A tryptophan in a loop, just ahead of a helix bearing a phenylalanine and two aspartates, marks the site on this target, an Rrf2 family protein from Oscillospiraceae. The binder was a nanobody, numbered sequentially along its chain. All structures were modeled, and every statement about binding is a prediction drawn from the modeled interface, not a measurement.

Target sequence: MFITRETDYALRILRALSDGKRRHLAQVCEQQLVPSSFAYKIIRKLERAGYLEVARGTGGGCTLTADLRTWTLFDLLDAMGEDFRVNACIDPAFECPWRNRYGACPTNSRLCEIQRTINAELQRHTIYQLLFDDSSDAR

Starting nanobody: QVQLVESGGGLVQVGGSLRLSCVVSGSTFGGRRIGWYRQAPGKRREMVADISGAGLTSYAGSVKGRFTISRDNAKKTSYLQMNNVKPEDTGVYYCRLGAQYGYWGQGTQVTVSS

Modelled complex:
Amino acid sequence: MFITRETDYALRILRALSDGKRRHLAQVCEQQLVPSSFAYKIIRKLERAGYLEVARGTGGGCTLTADLRTWTLFDLLDAMGEDFRVNACIDPAFECPWRNRYGACPTNSRLCEIQRTINAELQRHTIYQLLFDDSSDAR
Amino acid sequence: QVQLVESGGGLVQVGGSLRLSCVVSGSTFGGRRIGWYRQAPGKRREMVADISGAGLTSYAGSVKGRFTISRDNAKKTSYLQMNNVKPEDTGVYYCRLGAQYGYWGQGTQVTVSS
Repeated sequence: MFITRETDYALRILRALSDGKRRHLAQVCEQQLVPSSFAYKIIRKLERAGYLEVARGTGGGCTLTADLRTWTLFDLLDAMGEDFRVNACIDPAFECPWRNRYGACPTNSRLCEIQRTINAELQRHTIYQLLFDDSSDAR
Repeated sequence: QVQLVESGGGLVQVGGSLRLSCVVSGSTFGGRRIGWYRQAPGKRREMVADISGAGLTSYAGSVKGRFTISRDNAKKTSYLQMNNVKPEDTGVYYCRLGAQYGYWGQGTQVTVSS
């Protein structure tokens, strides 16, 4: 699936932290219906990408550090490790037997063009827009 | 369009230093992983260093302690400081923006001479 359950849970966590207040992960997950089995993996991905900070110990919790009004759906998908390539051959490191034998591939060229369109669309939507109904800024 | 432009490559003597730059345009930068890869003639492209959105760095064992990756989010730029270079550091150096789907630069040549 293009946008996975794990990314959907990440959006819920970011929504809960969107007011900038520090919140305990357990409380966020309970309130947002995020299974604990996913929670640490998601938080680690988000923390590594600079979306939130985790403070350990008594009085600890999660605090938003991402710029939700500027950072996009494309950025979040990348942070969560989602693979949104339309085909493996988009990757320059992919060894294609057909191209190795016959040279330039028109299919690859068209798929790269399609991929650029998908990437552009994913970059048009800020995370803030996904979390809140601010459709006047979608364009 | 997203564009990555590497610069700063060239000829450097063994034991010398070189600083590579990668300027990103047409994309958000701050929350994105950016990395440096290199490709020697006849070899696969290999990771050299990367830096996460939060500033966490990782290095290939062959360059650890000699190379330093950094980023300047305001300038949408990543730097690779190469110190104490060795002949095996010769190759084309590419920057890559992103973890799974990545945008690549065109590369900059680094040649280490004795």

Initially, the nanobody's CDR1 lay against the target's Phe74, Asp75 and Asp78, CDR2 met Arg48, and CDR3 reached from Asp78 across Phe84 to Gln123. Each variant was made from, and compared with, the best design so far, called the template.

The first variant changed tyrosine 101 to glutamate in CDR3, where the ring had rested against the target's Phe84, Arg85, Ile90 and Gln115. It underperformed badly in silico. No reliable pose emerged, plausibly because a charged carboxylate cannot replace an aromatic ring in partly nonpolar surroundings.

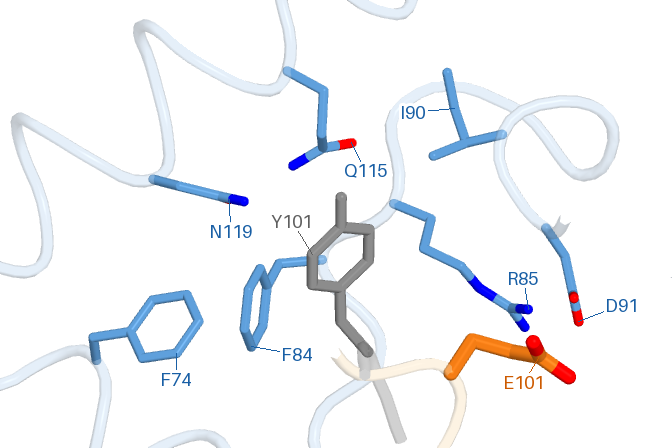
Tyrosine 101 to glutamate, laid onto the template's pose near target Phe84, Arg85 and Ile90, with the old side chain gray, the new orange and target residues blue. Each close-up shows one of several predicted models, with close polar atoms joined by dashes; only those that persist from model to model count as bonds in the text.

In CDR1, the mutation of glycine 31 to proline replaced a residue that only grazed the target's Ala49, Tyr51 and Trp71. Predicted affinity increased, and this variant became the template. Proline nestled against Tyr51, Trp71 and Asp75, probably supplying nonpolar surface to the aromatic rings while stiffening the loop.

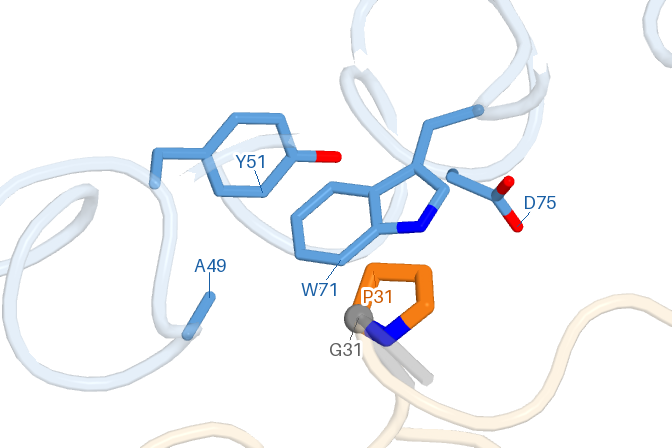
Glycine 31 to proline, with target Ala49, Tyr51, Trp71 and Asp75.

Next, glycine 53 to lysine was paired with tyrosine 101 to glycine. The CDR2 glycine had skimmed the target's Arg48, Ala49 and Gly50, while the tyrosine lay against Phe74, Phe84, Ile90 and Gln115. A large predicted loss followed, with no dependable pose. Either crowding in CDR2 or removal of the ring could have been responsible.

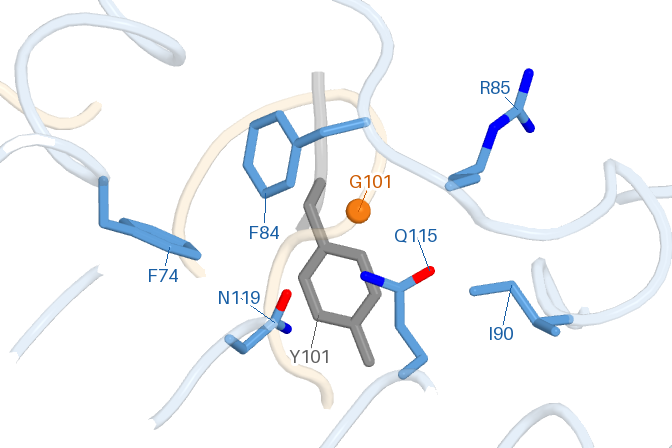
Tyrosine 101 to glycine, with target Phe74, Phe84, Ile90 and Gln115.

Alanine 54 to isoleucine came with tyrosine 101 to lysine. The alanine had touched the target's Arg48 and shared a backbone hydrogen bond with it; the tyrosine's partners were as before. Predicted affinity fell sharply, and the binder could not be placed reliably. A charge again seemed a poor substitute for the ring, although isoleucine may have contributed.

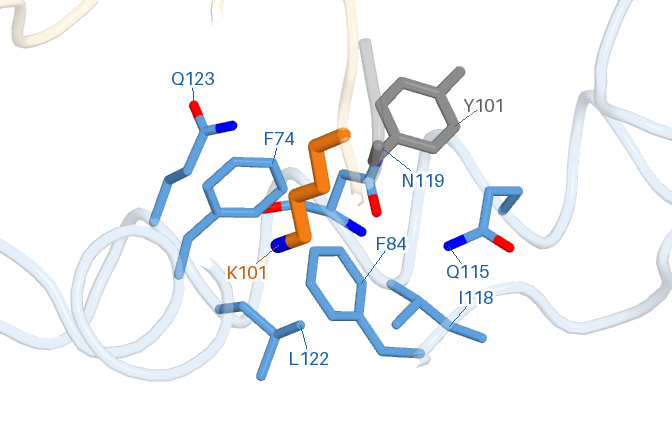
Tyrosine 101 to lysine, laid onto the template's pose near target Phe74, Phe84 and Gln115.

Another variant combined arginine 32 to leucine with glutamine 100 to arginine. Arg32 had touched the target's Phe74 and formed a salt bridge with Asp75; Gln100 had touched Gly81 and bonded through its backbone to Asp78. The pair outperformed the template in silico and replaced it. Leucine fitted against Phe74, Asp75 and Asp78, while the new arginine hydrogen-bonded to the Gly81 backbone and lay along Glu82 and Asp83. Nonpolar packing and a positive charge beside an acidic loop may both have helped.

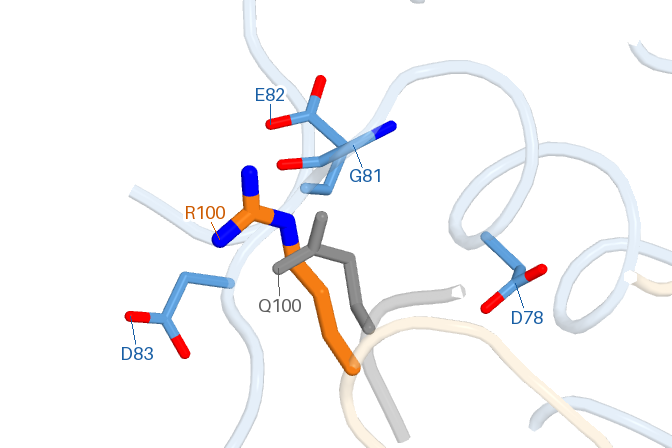
Glutamine 100 to arginine, with target Asp78, Gly81, Glu82 and Asp83.

Glycine 53 to alanine and glycine 98 to phenylalanine altered residues that had brushed the target's Arg48 to Gly50 stretch and Asp78, respectively. The predicted loss was large, and no convincing pose remained. Either position may need glycine's small size or backbone freedom.

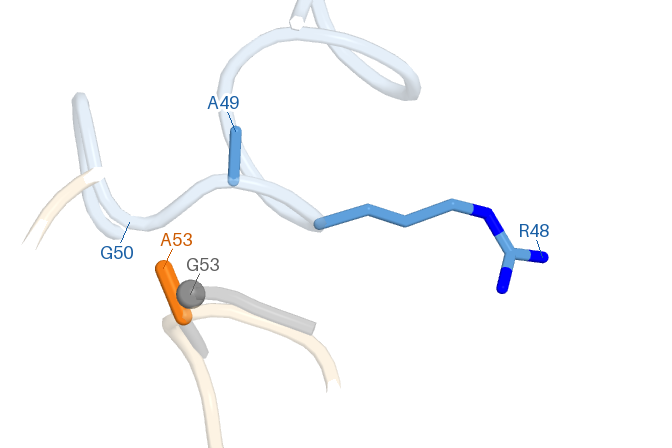
Glycine 53 to alanine, laid onto the template's pose near target Arg48, Ala49 and Gly50.

Proline 31 to serine, with glycine 53 to tyrosine, changed the residue seated against the target's Tyr51, Trp71 and Asp75 and the one beside Ala49. This variant fell far short of the template in silico. The nanobody adopted another pose, with Ser31 against the target's Phe74 and Tyr53 against Gln123, suggesting that the original fit could not accommodate the pair.

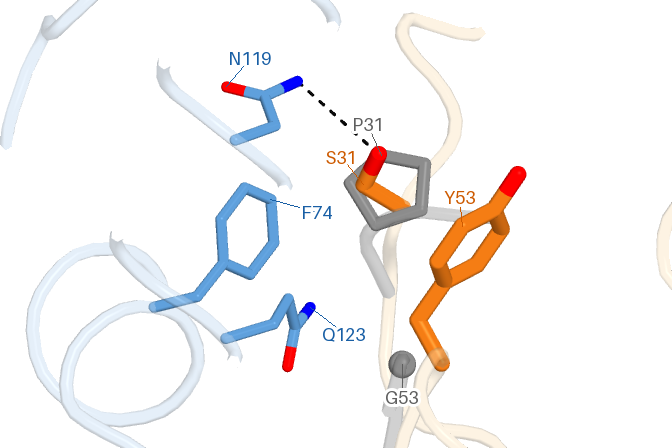
Proline 31 to serine and glycine 53 to tyrosine, with the old binder laid onto the new pose near target Phe74, Asn119 and Gln123.

Serine 27 to arginine accompanied glycine 53 to serine. The old residues had lightly touched the target's Gln123 and the Arg48 to Gly50 stretch, respectively. Predicted affinity decreased steeply. Arg27 gained a salt bridge to Asp75 and a hydrogen bond to Gln123, and Ser53 bonded to the Ala49 backbone. However, the binder's Thr28 lost Asp75 and Pro31 lost Tyr51, so the new bonds apparently came at the expense of CDR1's fit.

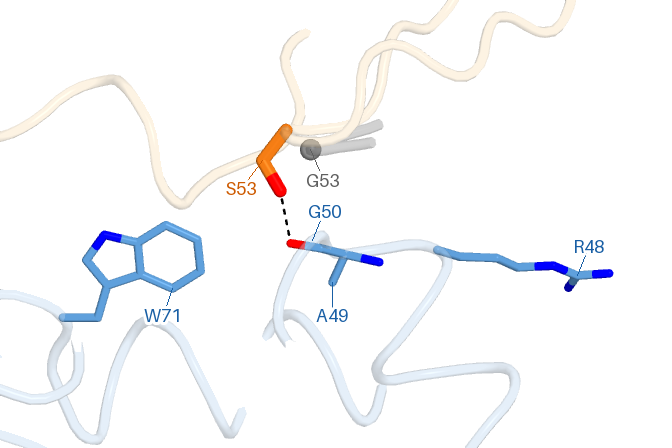
Glycine 53 to serine, with target Arg48, Ala49, Gly50 and Trp71.

Proline 31 to glycine was tried with serine 52 to arginine, altering the contact with the target's Tyr51, Trp71 and Asp75 and a hydrogen bond to the Arg48 backbone. Predicted affinity was essentially unchanged, and the template stayed. Both new residues made only glancing contact, but hydrogen bonds gained elsewhere, to the target's Asp78, Asn119 and Gln123, may have compensated.

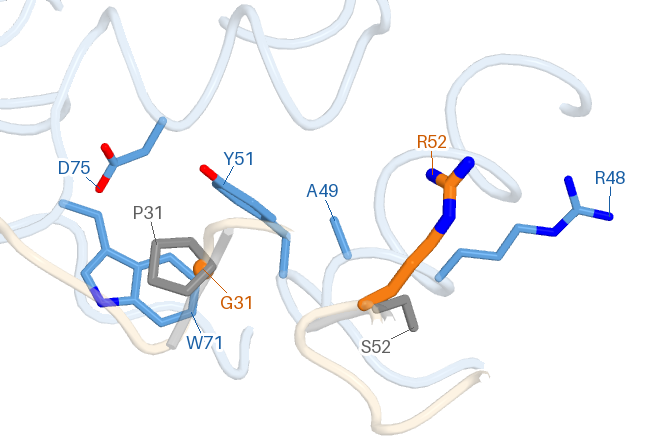
Proline 31 to glycine and serine 52 to arginine, with target Arg48, Tyr51, Trp71 and Asp75.

Alanine 99 to valine modified a CDR3 residue whose backbone bonded to the target's Asp78. The variant matched the template in silico and was not kept. Valine preserved the bond and added contact with Asp78, suggesting that the backbone mattered more than extra bulk.

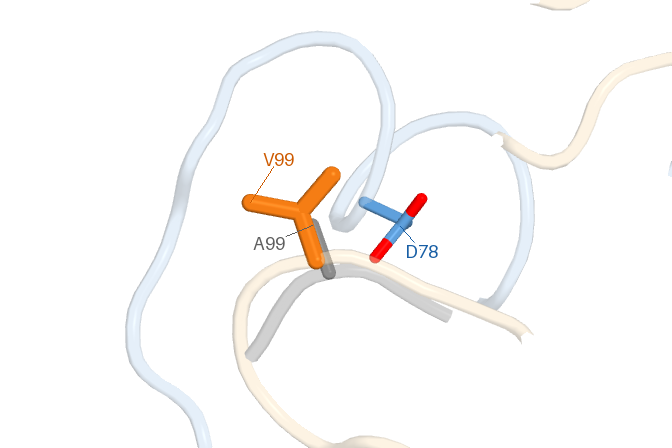
Alanine 99 to valine, with target Asp78.

Proline 31 to histidine was combined with tyrosine 101 to leucine. Proline had met the target's Tyr51, Trp71 and Asp75, and tyrosine its Phe84, Arg85 and Gln115. The result was a large predicted loss. Histidine bonded to Asp75 but gave up Tyr51, while leucine touched only Phe74 and Phe84. The binder's Leu32 also left Phe74, and its Arg100 approached the target's Arg85, so poorer packing and charge repulsion were plausible causes.

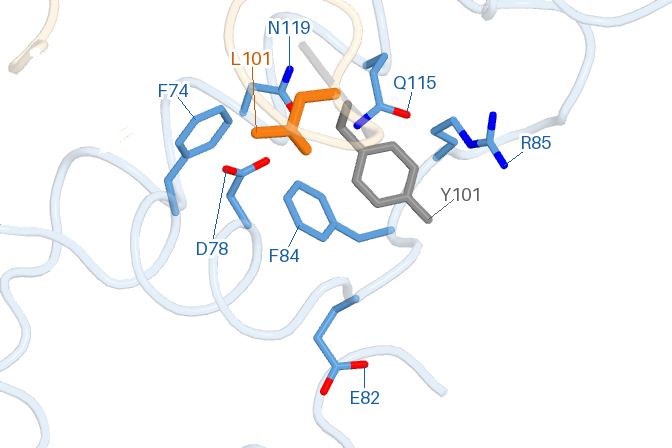
Tyrosine 101 to leucine, with target Phe74, Phe84, Arg85 and Gln115.

Glycine 30 to serine and isoleucine 34 to valine both lay in CDR1. The glycine had grazed the target's Ala49 and Trp71, and the isoleucine had no lasting contact. A predicted gain made this the new template. Neither residue gained contacts, so any effect was probably indirect. Elsewhere, the binder's Ser27 bonded to Gln123 and Tyr101 to Glu82 and Asn119, while Arg100 released Gly81.

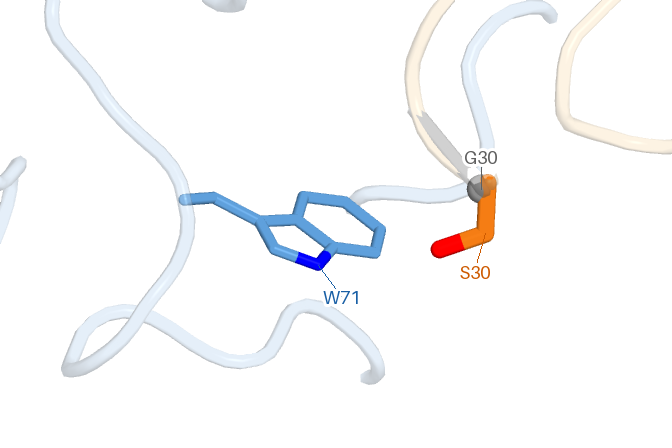
Glycine 30 to serine, with target Trp71.

Threonine 28 to serine was joined by leucine 32 to asparagine. Threonine had touched and hydrogen-bonded to the target's Asp75, and leucine had covered Phe74, Asp75 and Asp78. The variant underperformed in silico. Both replacements bonded to Asp75, and serine also reached Thr70 and Trp71. Leucine's packing was gone, however, as were the recently gained bonds of the binder's Ser27 and Tyr101, and these losses probably outweighed the additions.

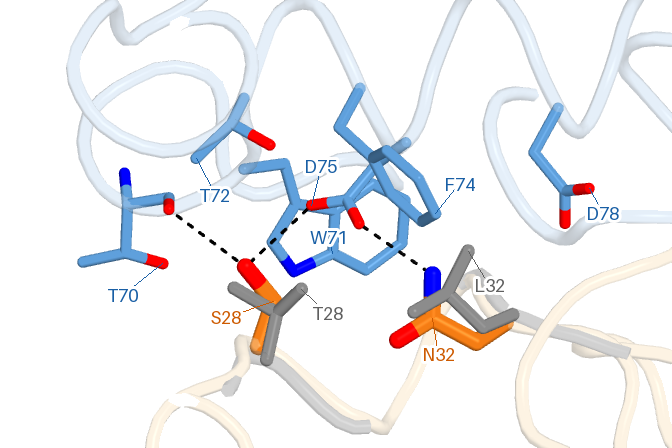
Threonine 28 to serine and leucine 32 to asparagine, with target Thr70, Trp71, Phe74, Asp75 and Asp78.

Threonine 28 to asparagine changed the same partner of the target's Asp75 on its own. Predicted affinity held steady, and threonine was retained. Asparagine kept the Asp75 interactions and bonded to the Thr70 backbone, while hydrogen bonds elsewhere were reshuffled, apparently an even trade.

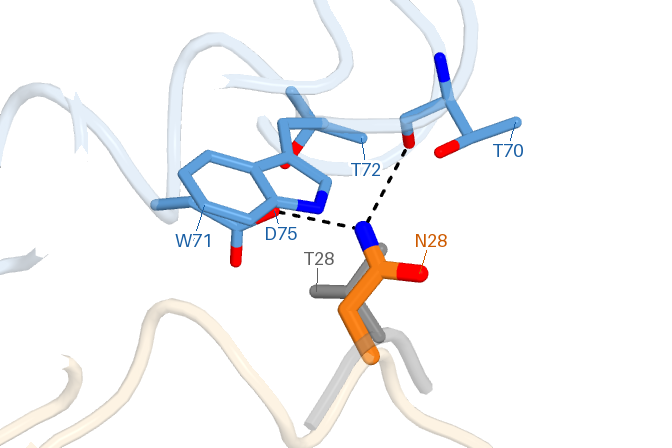
Threonine 28 to asparagine, with target Thr70, Trp71, Thr72 and Asp75.

Proline 31 to isoleucine and serine 52 to alanine again altered the residues facing the target's Tyr51, Trp71 and Asp75 and its Arg48 backbone. Predicted affinity dropped greatly, with no trustworthy pose. Because an earlier variant had tolerated losing both proline and serine, isoleucine's branched bulk was a possible, but untested, cause.

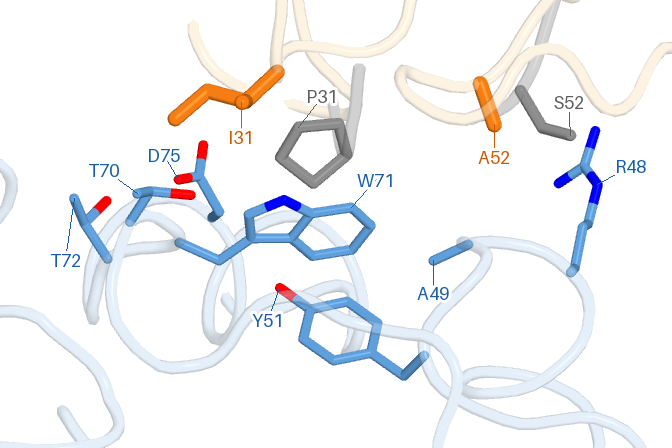
Proline 31 to isoleucine and serine 52 to alanine, with target Arg48, Tyr51, Trp71 and Asp75.

Glycine 98 to leucine came with alanine 99 to glycine. The former residue had skimmed the target's Asp78, and the latter had bonded to it through the backbone. This variant underperformed severely in silico and found no reliable placement. As with phenylalanine, bulk at position 98 may have crowded the site, though a looser backbone at 99 could also have contributed.

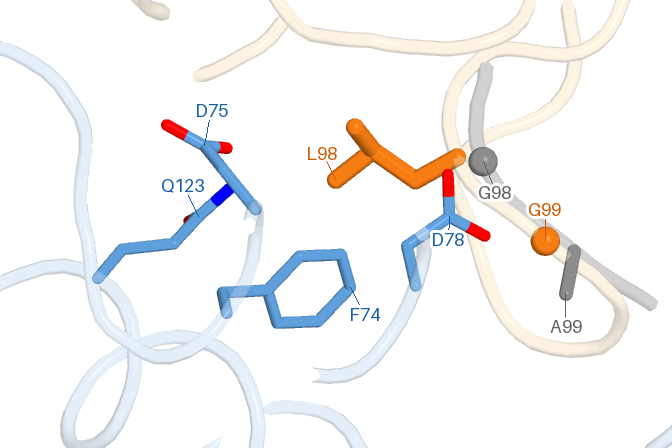
Glycine 98 to leucine and alanine 99 to glycine, with target Phe74, Asp75, Asp78 and Gln123.

The best design carried glycine 30 to serine, glycine 31 to proline, arginine 32 to leucine, isoleucine 34 to valine and glutamine 100 to arginine. It far outperformed the starting nanobody in silico, and its interface was modeled with confidence.

Final nanobody: QVQLVESGGGLVQVGGSLRLSCVVSGSTFSPLRVGWYRQAPGKRREMVADISGAGLTSYAGSVKGRFTISRDNAKKTSYLQMNNVKPEDTGVYYCRLGARYGYWGQGTQVTVSS

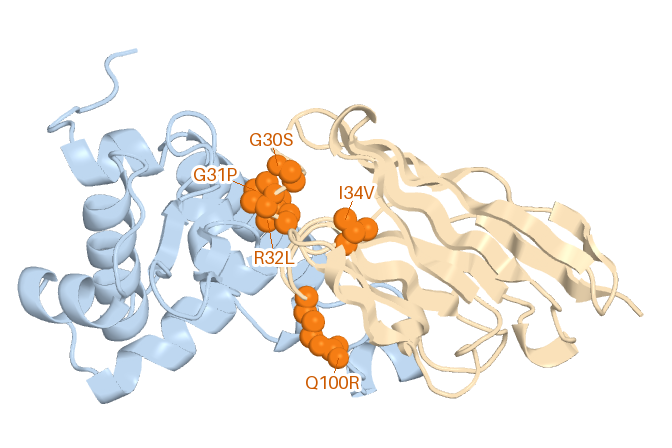
The final complex, with the target pale blue, the binder pale orange and the mutated side chains as orange spheres.

The predictions favored compact nonpolar residues in CDR1: Pro31 against the target's Tyr51 and Trp71, and Leu32 against Phe74, with a small hydrogen-bonding residue at 28 for Asp75. In CDR3, they favored Tyr101 beside the target's Phe84 and Arg85, Tyr103 beside Phe74 and Gln123, and the backbone of residue 99 bonded to Asp78. Arg100 suited the acidic surroundings, ending in a salt bridge with the target's Asp91. The binder's Ser52, Ala54 and Leu56 held the target's Arg48, while framework Arg44 paired with Glu95, and Arg45 and Trp104 covered Pro92.

The predictions argued against replacing the binder's Tyr101, Gly53 or Gly98, although the glycines were only ever changed alongside other mutations. They also disfavored adding polar bonds at the cost of close packing in CDR1.